# Nanobody mutations against a Microbacterium cupin domain-containing protein

The target, a cupin domain-containing protein from Microbacterium sp.: MSKIEVNNLEDAESYQFDEITECWTNLVSADDYGVFLGVCAYGALPKGTSPEDLAHPEGEAELFHVIRGNGFVFLEGNEVTPLRAGDSFVLPAQPNHQIWSASEDEPIVILFVAMDGKRRG

The starting nanobody, numbered sequentially: QVQLVESGGGLVQAGGSLRLSCAASGIDFSNVVIGWYRQAPGKERELVAGINGYTGRTYYADSVKGRFTISRDNAKNTVYLQMNSLKPEDTAVYYCAAHNPRKRIYDYWGQGTQVTVSS

All structures and binding outcomes here were predicted by computation, and none was measured.

## CDR3 and the target strand around Tyr15

The first variant changed the nanobody's aspartate 107 to serine, and predicted binding improved. Asp107 had lain against the target's Tyr15 and hydrogen-bonded to it, whereas Ser107 kept just the bond. Nanobody His99 now touched Tyr15, and Tyr106 reached the target's Thr25 and Phe112, so a smaller, neutral side chain may have let CDR3 settle closer. This variant became the parent.

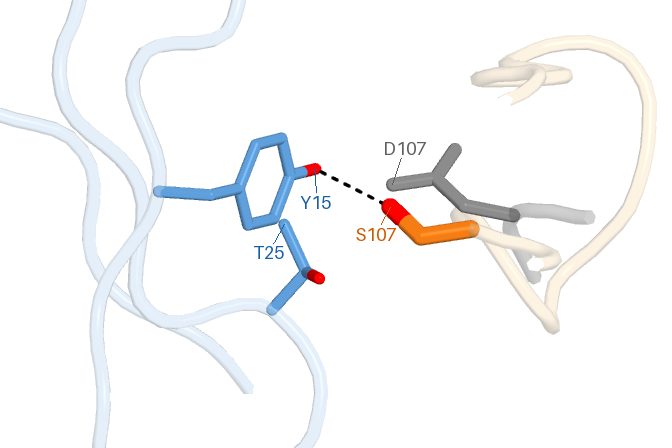
Aspartate 107 to serine, with the old side chain in gray, the new in orange, and target Tyr15 and Thr25 in blue. Throughout, dashed lines are the polar contacts of just the one model drawn; a bond that most other predictions lack is treated as absent in the text.

Mutating histidine 99 to methionine made the nanobody far less likely to bind, by the model. In the parent, this CDR3 ring rested on the target's Tyr15 and Phe17. The variant could not be placed reliably, leaving it only a guess that a flexible chain fitted these aromatics poorly.

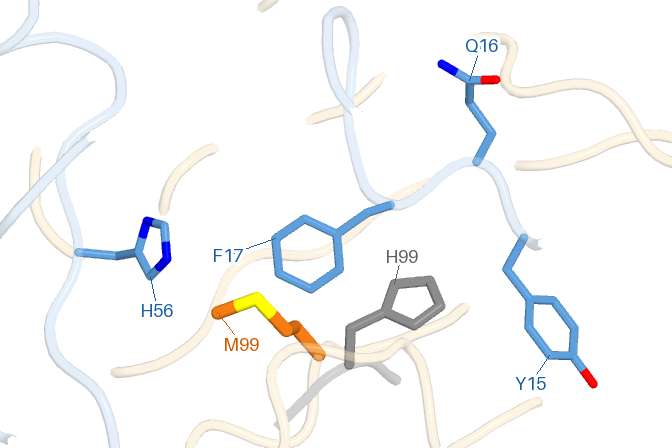
Histidine 99 to methionine, with target Tyr15, Gln16, Phe17 and His56.

With proline 101 changed to isoleucine, predicted binding was essentially unchanged. Pro101 had touched the target's His56 and made a backbone hydrogen bond with Gly59, while Ile101 leaned on Phe17 in a shifted pose. Nanobody Asn52 traded its bonds to the target's Leu54 and Ala55 backbone for one to Phe17, and Tyr54 reached target Asn96. Gains and losses apparently balanced, and proline stayed.

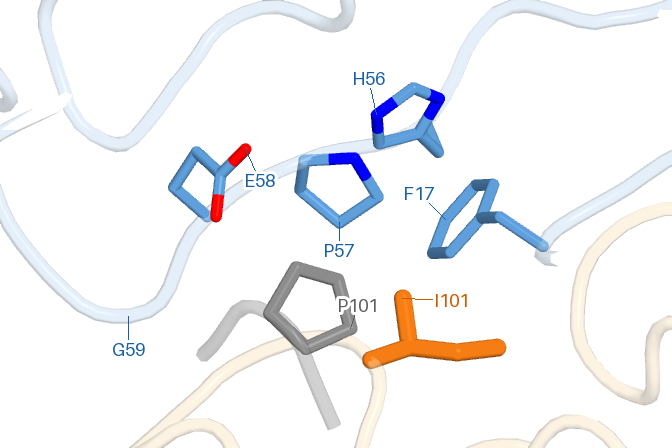
Proline 101 to isoleucine, with target Phe17 and His56 through Gly59.

Tyrosine 106 to leucine was predicted to be very harmful. This CDR3 tyrosine had lain against the target's Thr25 and Phe112 and hydrogen-bonded to Glu62. Leucine made no lasting contact, probably because it is shorter and lacks the hydroxyl.

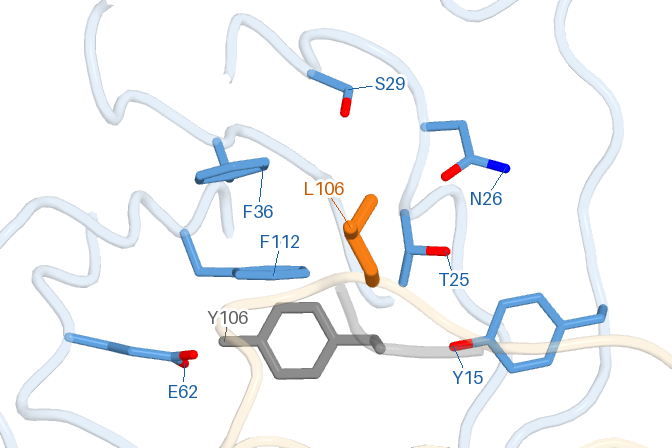
Tyrosine 106 to leucine, with target residues including Thr25, Glu62 and Phe112.

## CDR2 beside the target's Glu19

Predicted affinity fell sharply on mutating tyrosine 59 to tryptophan. Tyr59 had touched only the target's Glu19, while the larger ring spread from Gln16 to Glu19. The pose moved, parting framework Leu47 from target Asp18 and breaking the bonds from nanobody Asn52 to the Leu54 and Ala55 backbone. Crowding was a possible cause, although the Ile101 variant had tolerated the same losses.

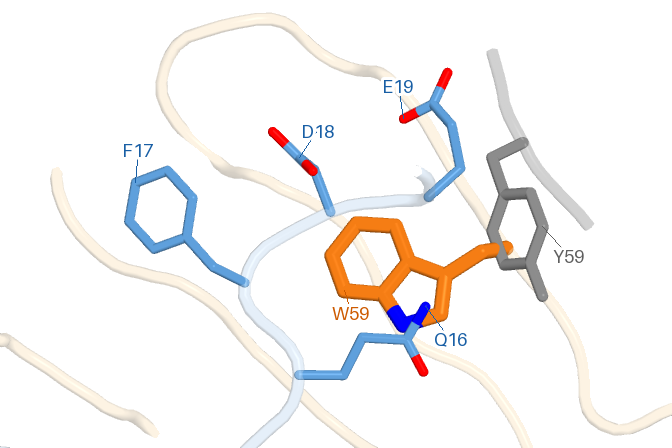
Tyrosine 59 to tryptophan, with target Gln16 through Glu19.

Arginine 57 to tyrosine was predicted to be harmless, but no improvement. A salt bridge to the target's Glu19 became a hydrogen bond, and the ring retained contact with Asp53 and Leu54 while adding Thr49. A large polar side chain seemed sufficient here, even without a charge. The parent kept its arginine.

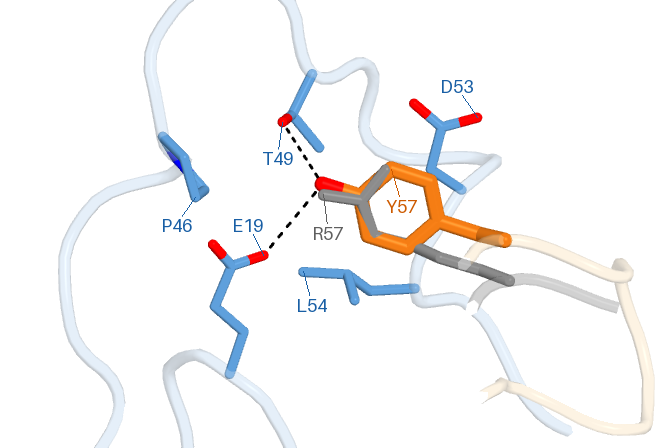
Arginine 57 to tyrosine, with target residues including Glu19, Thr49, Asp53 and Leu54.

## CDR3 and the target surface around Phe36

The next variant combined arginine 102 to glutamine with isoleucine 105 to tryptophan, and was superior by the score. Gln102 lay along the target's Pro57, Glu58 and Gly59, just as arginine had. Ile105 had lacked a consistent partner in the parent, but Trp105 nestled among the target's Phe17, Cys23, Thr25, Phe36, Cys40, His56 and Phe112, and both touched and hydrogen-bonded to Glu58. Meanwhile, nanobody Tyr106 left Thr25 and Phe112.

A broad ring with an NH donor plausibly suited this largely hydrophobic pocket with an acidic neighbor. Neither mutation was tested alone, however, so the gain belonged to the pair. Both entered the new parent.

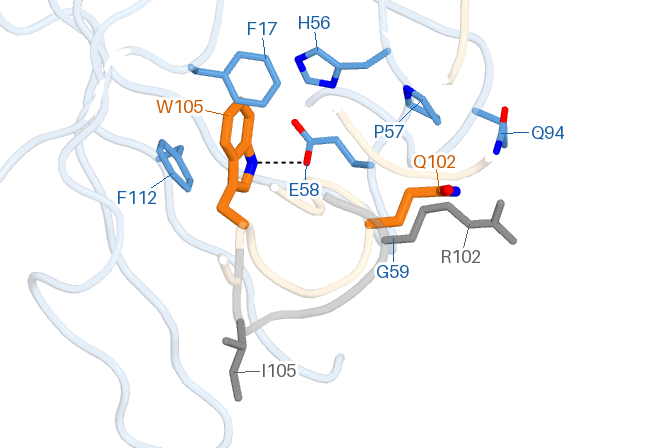
Arginine 102 to glutamine and isoleucine 105 to tryptophan, with the old binder laid onto the new pose and target residues including Phe17, Glu58 and Phe112.

## The target strand from Tyr15 to Asp18 and its neighbors

Tyrosine 59 to tryptophan was tried on this parent too, and predicted binding was greatly reduced. The ring again extended from the target's Glu19 to Gln16, while nanobody Leu47 lost Asp18 and Asn52 lost its bond to Ala55. The repeated result suggested that extra bulk here cost more than its added contacts supplied.

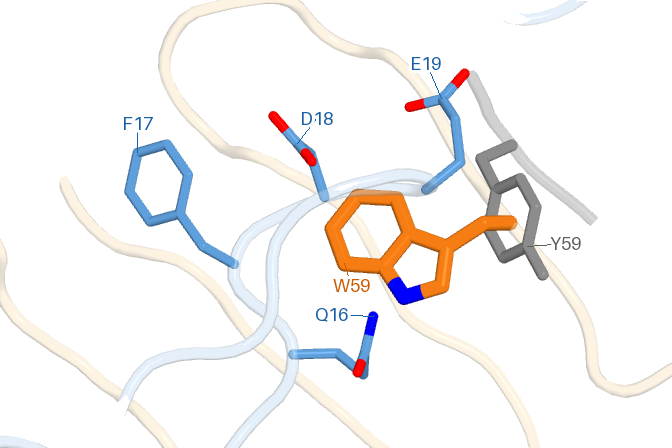
Tyrosine 59 to tryptophan on the updated parent, with target Gln16 through Glu19.

Changing serine 107 to isoleucine gave a variant that was inferior by the score. Nonpolar contact replaced the hydrogen bond to the target's Tyr15. Nanobody Arg104 gained a salt bridge to target Glu58, but Pro101 and Gln102 lost contacts with the loop from His56 to Glu58. Taken with the aspartate result, this pointed to a preference for a small, neutral hydrogen-bonding residue.

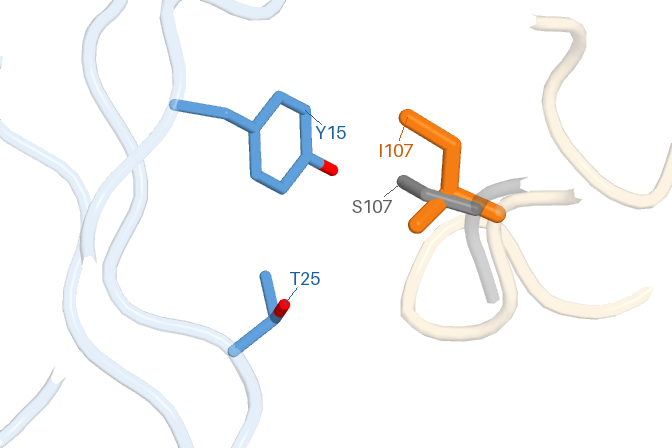
Serine 107 to isoleucine, with target Tyr15 and Thr25.

The model judged the nanobody much less likely to bind with asparagine 52 mutated to arginine. This CDR2 amide had hydrogen-bonded to the backbone of the target's Leu54 and Ala55. Arginine instead formed salt bridges with Asp18 and Glu19, and nanobody Thr55 lost its hold on target Asp53. Complementary charge apparently could not replace short, well-aligned backbone bonds.

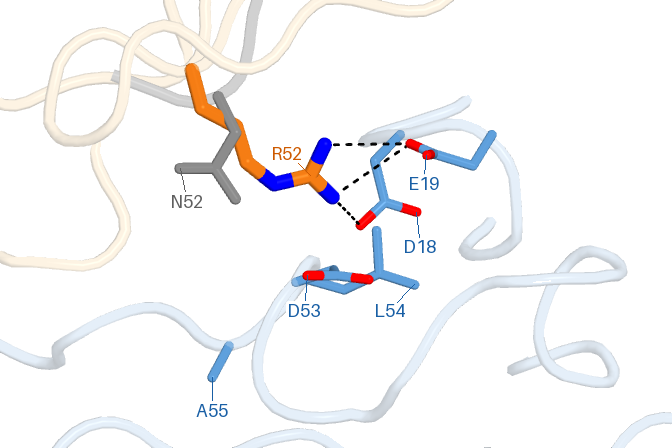
Asparagine 52 to arginine, with target Asp18, Glu19 and Asp53 through Ala55.

Proline 101 to arginine, together with serine 107 to isoleucine, caused a steep fall in predicted affinity. Arg101 made a backbone bond with the target's Gly59 but lacked proline's contacts with Phe17 and His56, and Ile107 again touched Tyr15 without a hydrogen bond. Framework Trp109 also left Tyr15. Because Ile107 alone had cost less, the long, charged arginine probably added to the penalty.

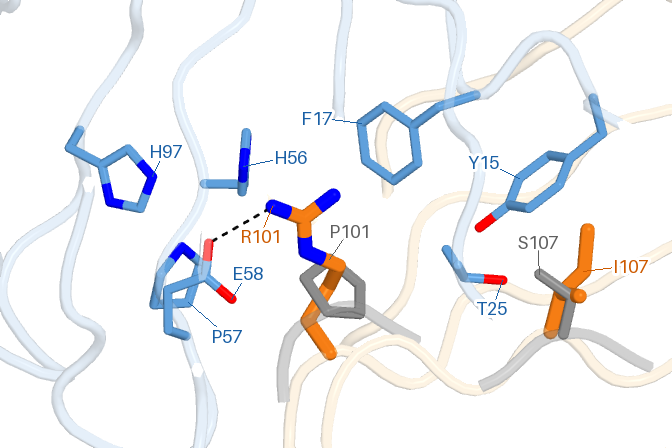
Proline 101 to arginine and serine 107 to isoleucine, with target residues including Tyr15, Phe17 and His56.

Valine 33 to isoleucine, in CDR1, was predicted to be helpful. Both side chains rested on the target's Phe17, and the only new contact lay elsewhere, between nanobody Arg104 and target Glu60. The extra carbon may have fitted the ring more snugly, though the contacts did not establish this. The variant took over as parent.

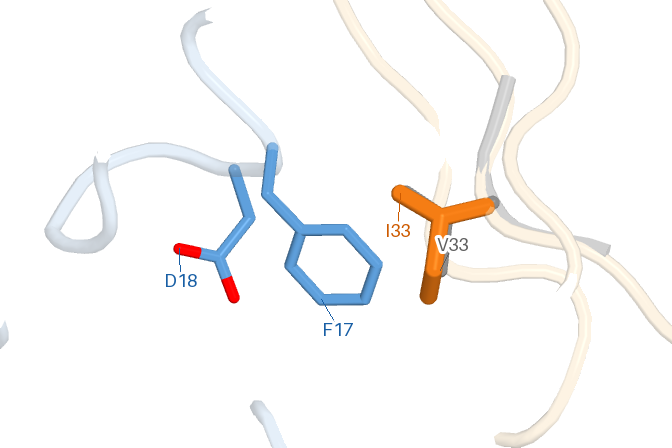
Valine 33 to isoleucine, with target Phe17 and Asp18.

## CDR2, CDR3 and the target stretch from Glu52 to Glu60

Replacing tyrosine 54 with leucine left the variant far inferior by the score. Leucine still touched the target's His56 and Pro57, so the local contacts explained little. Elsewhere, nanobody Asn52 lost its bond to target Leu54, Arg104 left Ala114, and Trp105 left Cys40. A flat ring against histidine and proline may have helped to seat the whole nanobody.

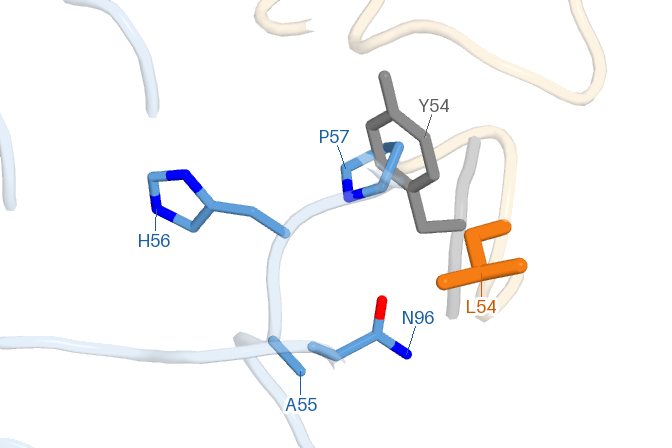
Tyrosine 54 to leucine, with target Ala55, His56, Pro57 and Asn96.

Histidine 99 to phenylalanine was paired with tyrosine 106 to phenylalanine, and predicted binding was strongly reduced. Phe99 preserved the contacts with the target's Tyr15 and Phe17. Phe106, however, could not make the hydrogen bond that Tyr106 by then formed with target Asp31, and had no stable partner. Nanobody Arg104 also lost Glu60 and Ala114. Both mutations removed polar atoms, and either could have been responsible.

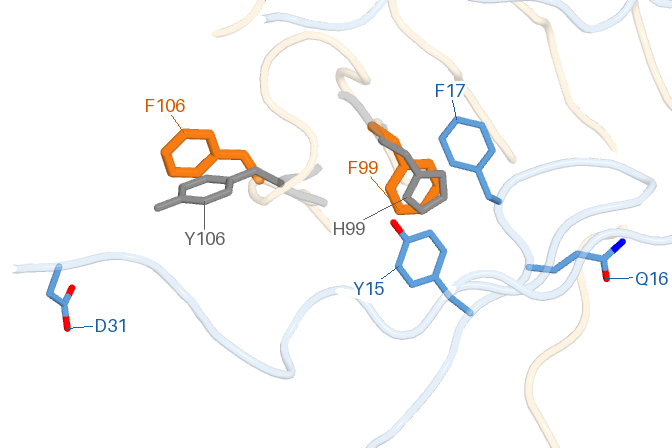
Histidine 99 and tyrosine 106 each to phenylalanine, with target Tyr15, Gln16, Phe17 and Asp31.

Predicted affinity fell when threonine 55 was mutated to valine. This CDR2 threonine had sat against the target's Asp53, in a short helix, and hydrogen-bonded to its backbone. Valine only grazed that region, and nanobody Arg104 lost its salt bridge to Glu60. Since valine has nearly the same shape, the missing hydroxyl was the likely cause.

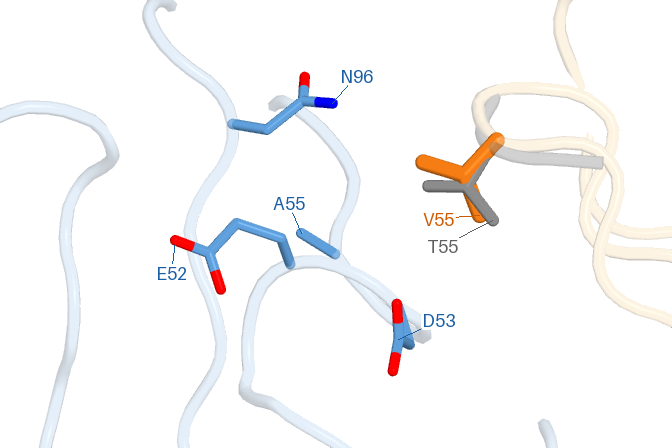
Threonine 55 to valine, with target Glu52, Asp53, Ala55 and Asn96.

Arginine 104 to leucine, in CDR3, was predicted to be harmful. Arginine had lain on the target's Phe36 and Ala114, formed a salt bridge with Glu60 and hydrogen-bonded to the Met115 backbone. Leucine kept the nonpolar contacts and reached Gly117 and Arg119, but made neither polar interaction. Nanobody Trp105 also lost target Cys23 and Phe36. The position seemed to benefit from arginine's charged tip as well as its hydrocarbon stem.

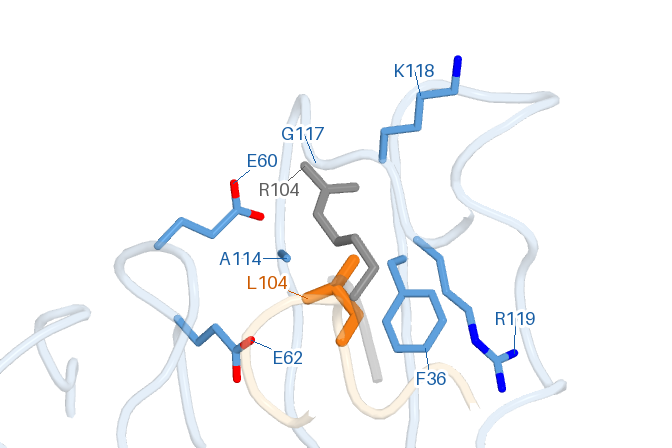
Arginine 104 to leucine, with target residues including Phe36, Glu60, Ala114 and Arg119.

With asparagine 52 changed to phenylalanine and arginine 104 to methionine, the nanobody was far less likely to bind, by the model. Neither new side chain could reproduce the parent's polar links, from Asn52 to the target's Leu54 and Ala55 and from Arg104 to Glu60 and Met115. No dependable pose emerged, and the two effects could not be separated.

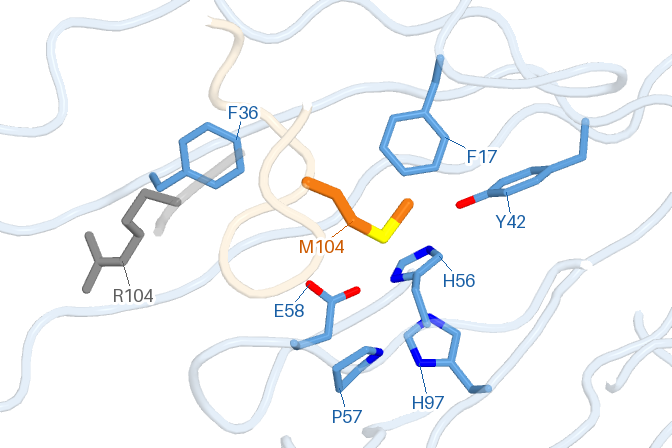
Arginine 104 to methionine, with the variant laid onto the parent's pose and target residues including Phe36, His56 and Glu58.

## The interface as a whole

The best design carried valine 33 to isoleucine, arginine 102 to glutamine, isoleucine 105 to tryptophan and aspartate 107 to serine. Its predicted binding was greatly improved over the start, and its interface was modelled with confidence.

Its sequence: QVQLVESGGGLVQAGGSLRLSCAASGIDFSNVIIGWYRQAPGKERELVAGINGYTGRTYYADSVKGRFTISRDNAKNTVYLQMNSLKPEDTAVYYCAAHNPQKRWYSYWGQGTQVTVSS

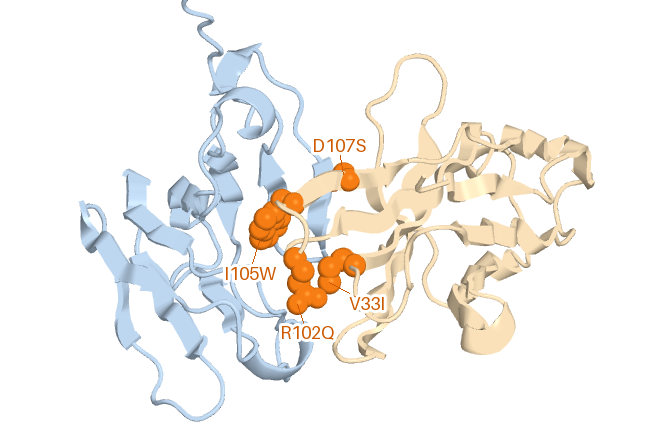
The final complex, with the target in pale blue, the nanobody in pale orange and the side chains that differ from the start as orange spheres.

The predictions favored close packing around the target's Phe17, supplied by nanobody Ile33, His99 and Pro101, with Trp105, introduced alongside Gln102, filling the pocket toward Phe36 and Phe112. Framework Tyr37 and Leu47 held the target strand at Gln16 and Asp18, though neither was varied.

Around that core, the model preferred specific polar partners: Asn52 and Thr55 for the target backbone from Asp53 to Ala55, Arg104 for Glu60, Tyr106 for Asp31, and a small serine at 107 for Tyr15. It also favored tyrosine at 54, against the target's His56 and Pro57. Position 57 accepted arginine or tyrosine, and 101 accepted proline or isoleucine.

The changes to avoid, by these predictions, were extra bulk at 52 or 59, aliphatic replacements for the rings at 54, 99 or 106, and nonpolar side chains at 55, 104 or 107. Added contacts or salt bridges often failed to raise predicted affinity when they disturbed the interactions already in place.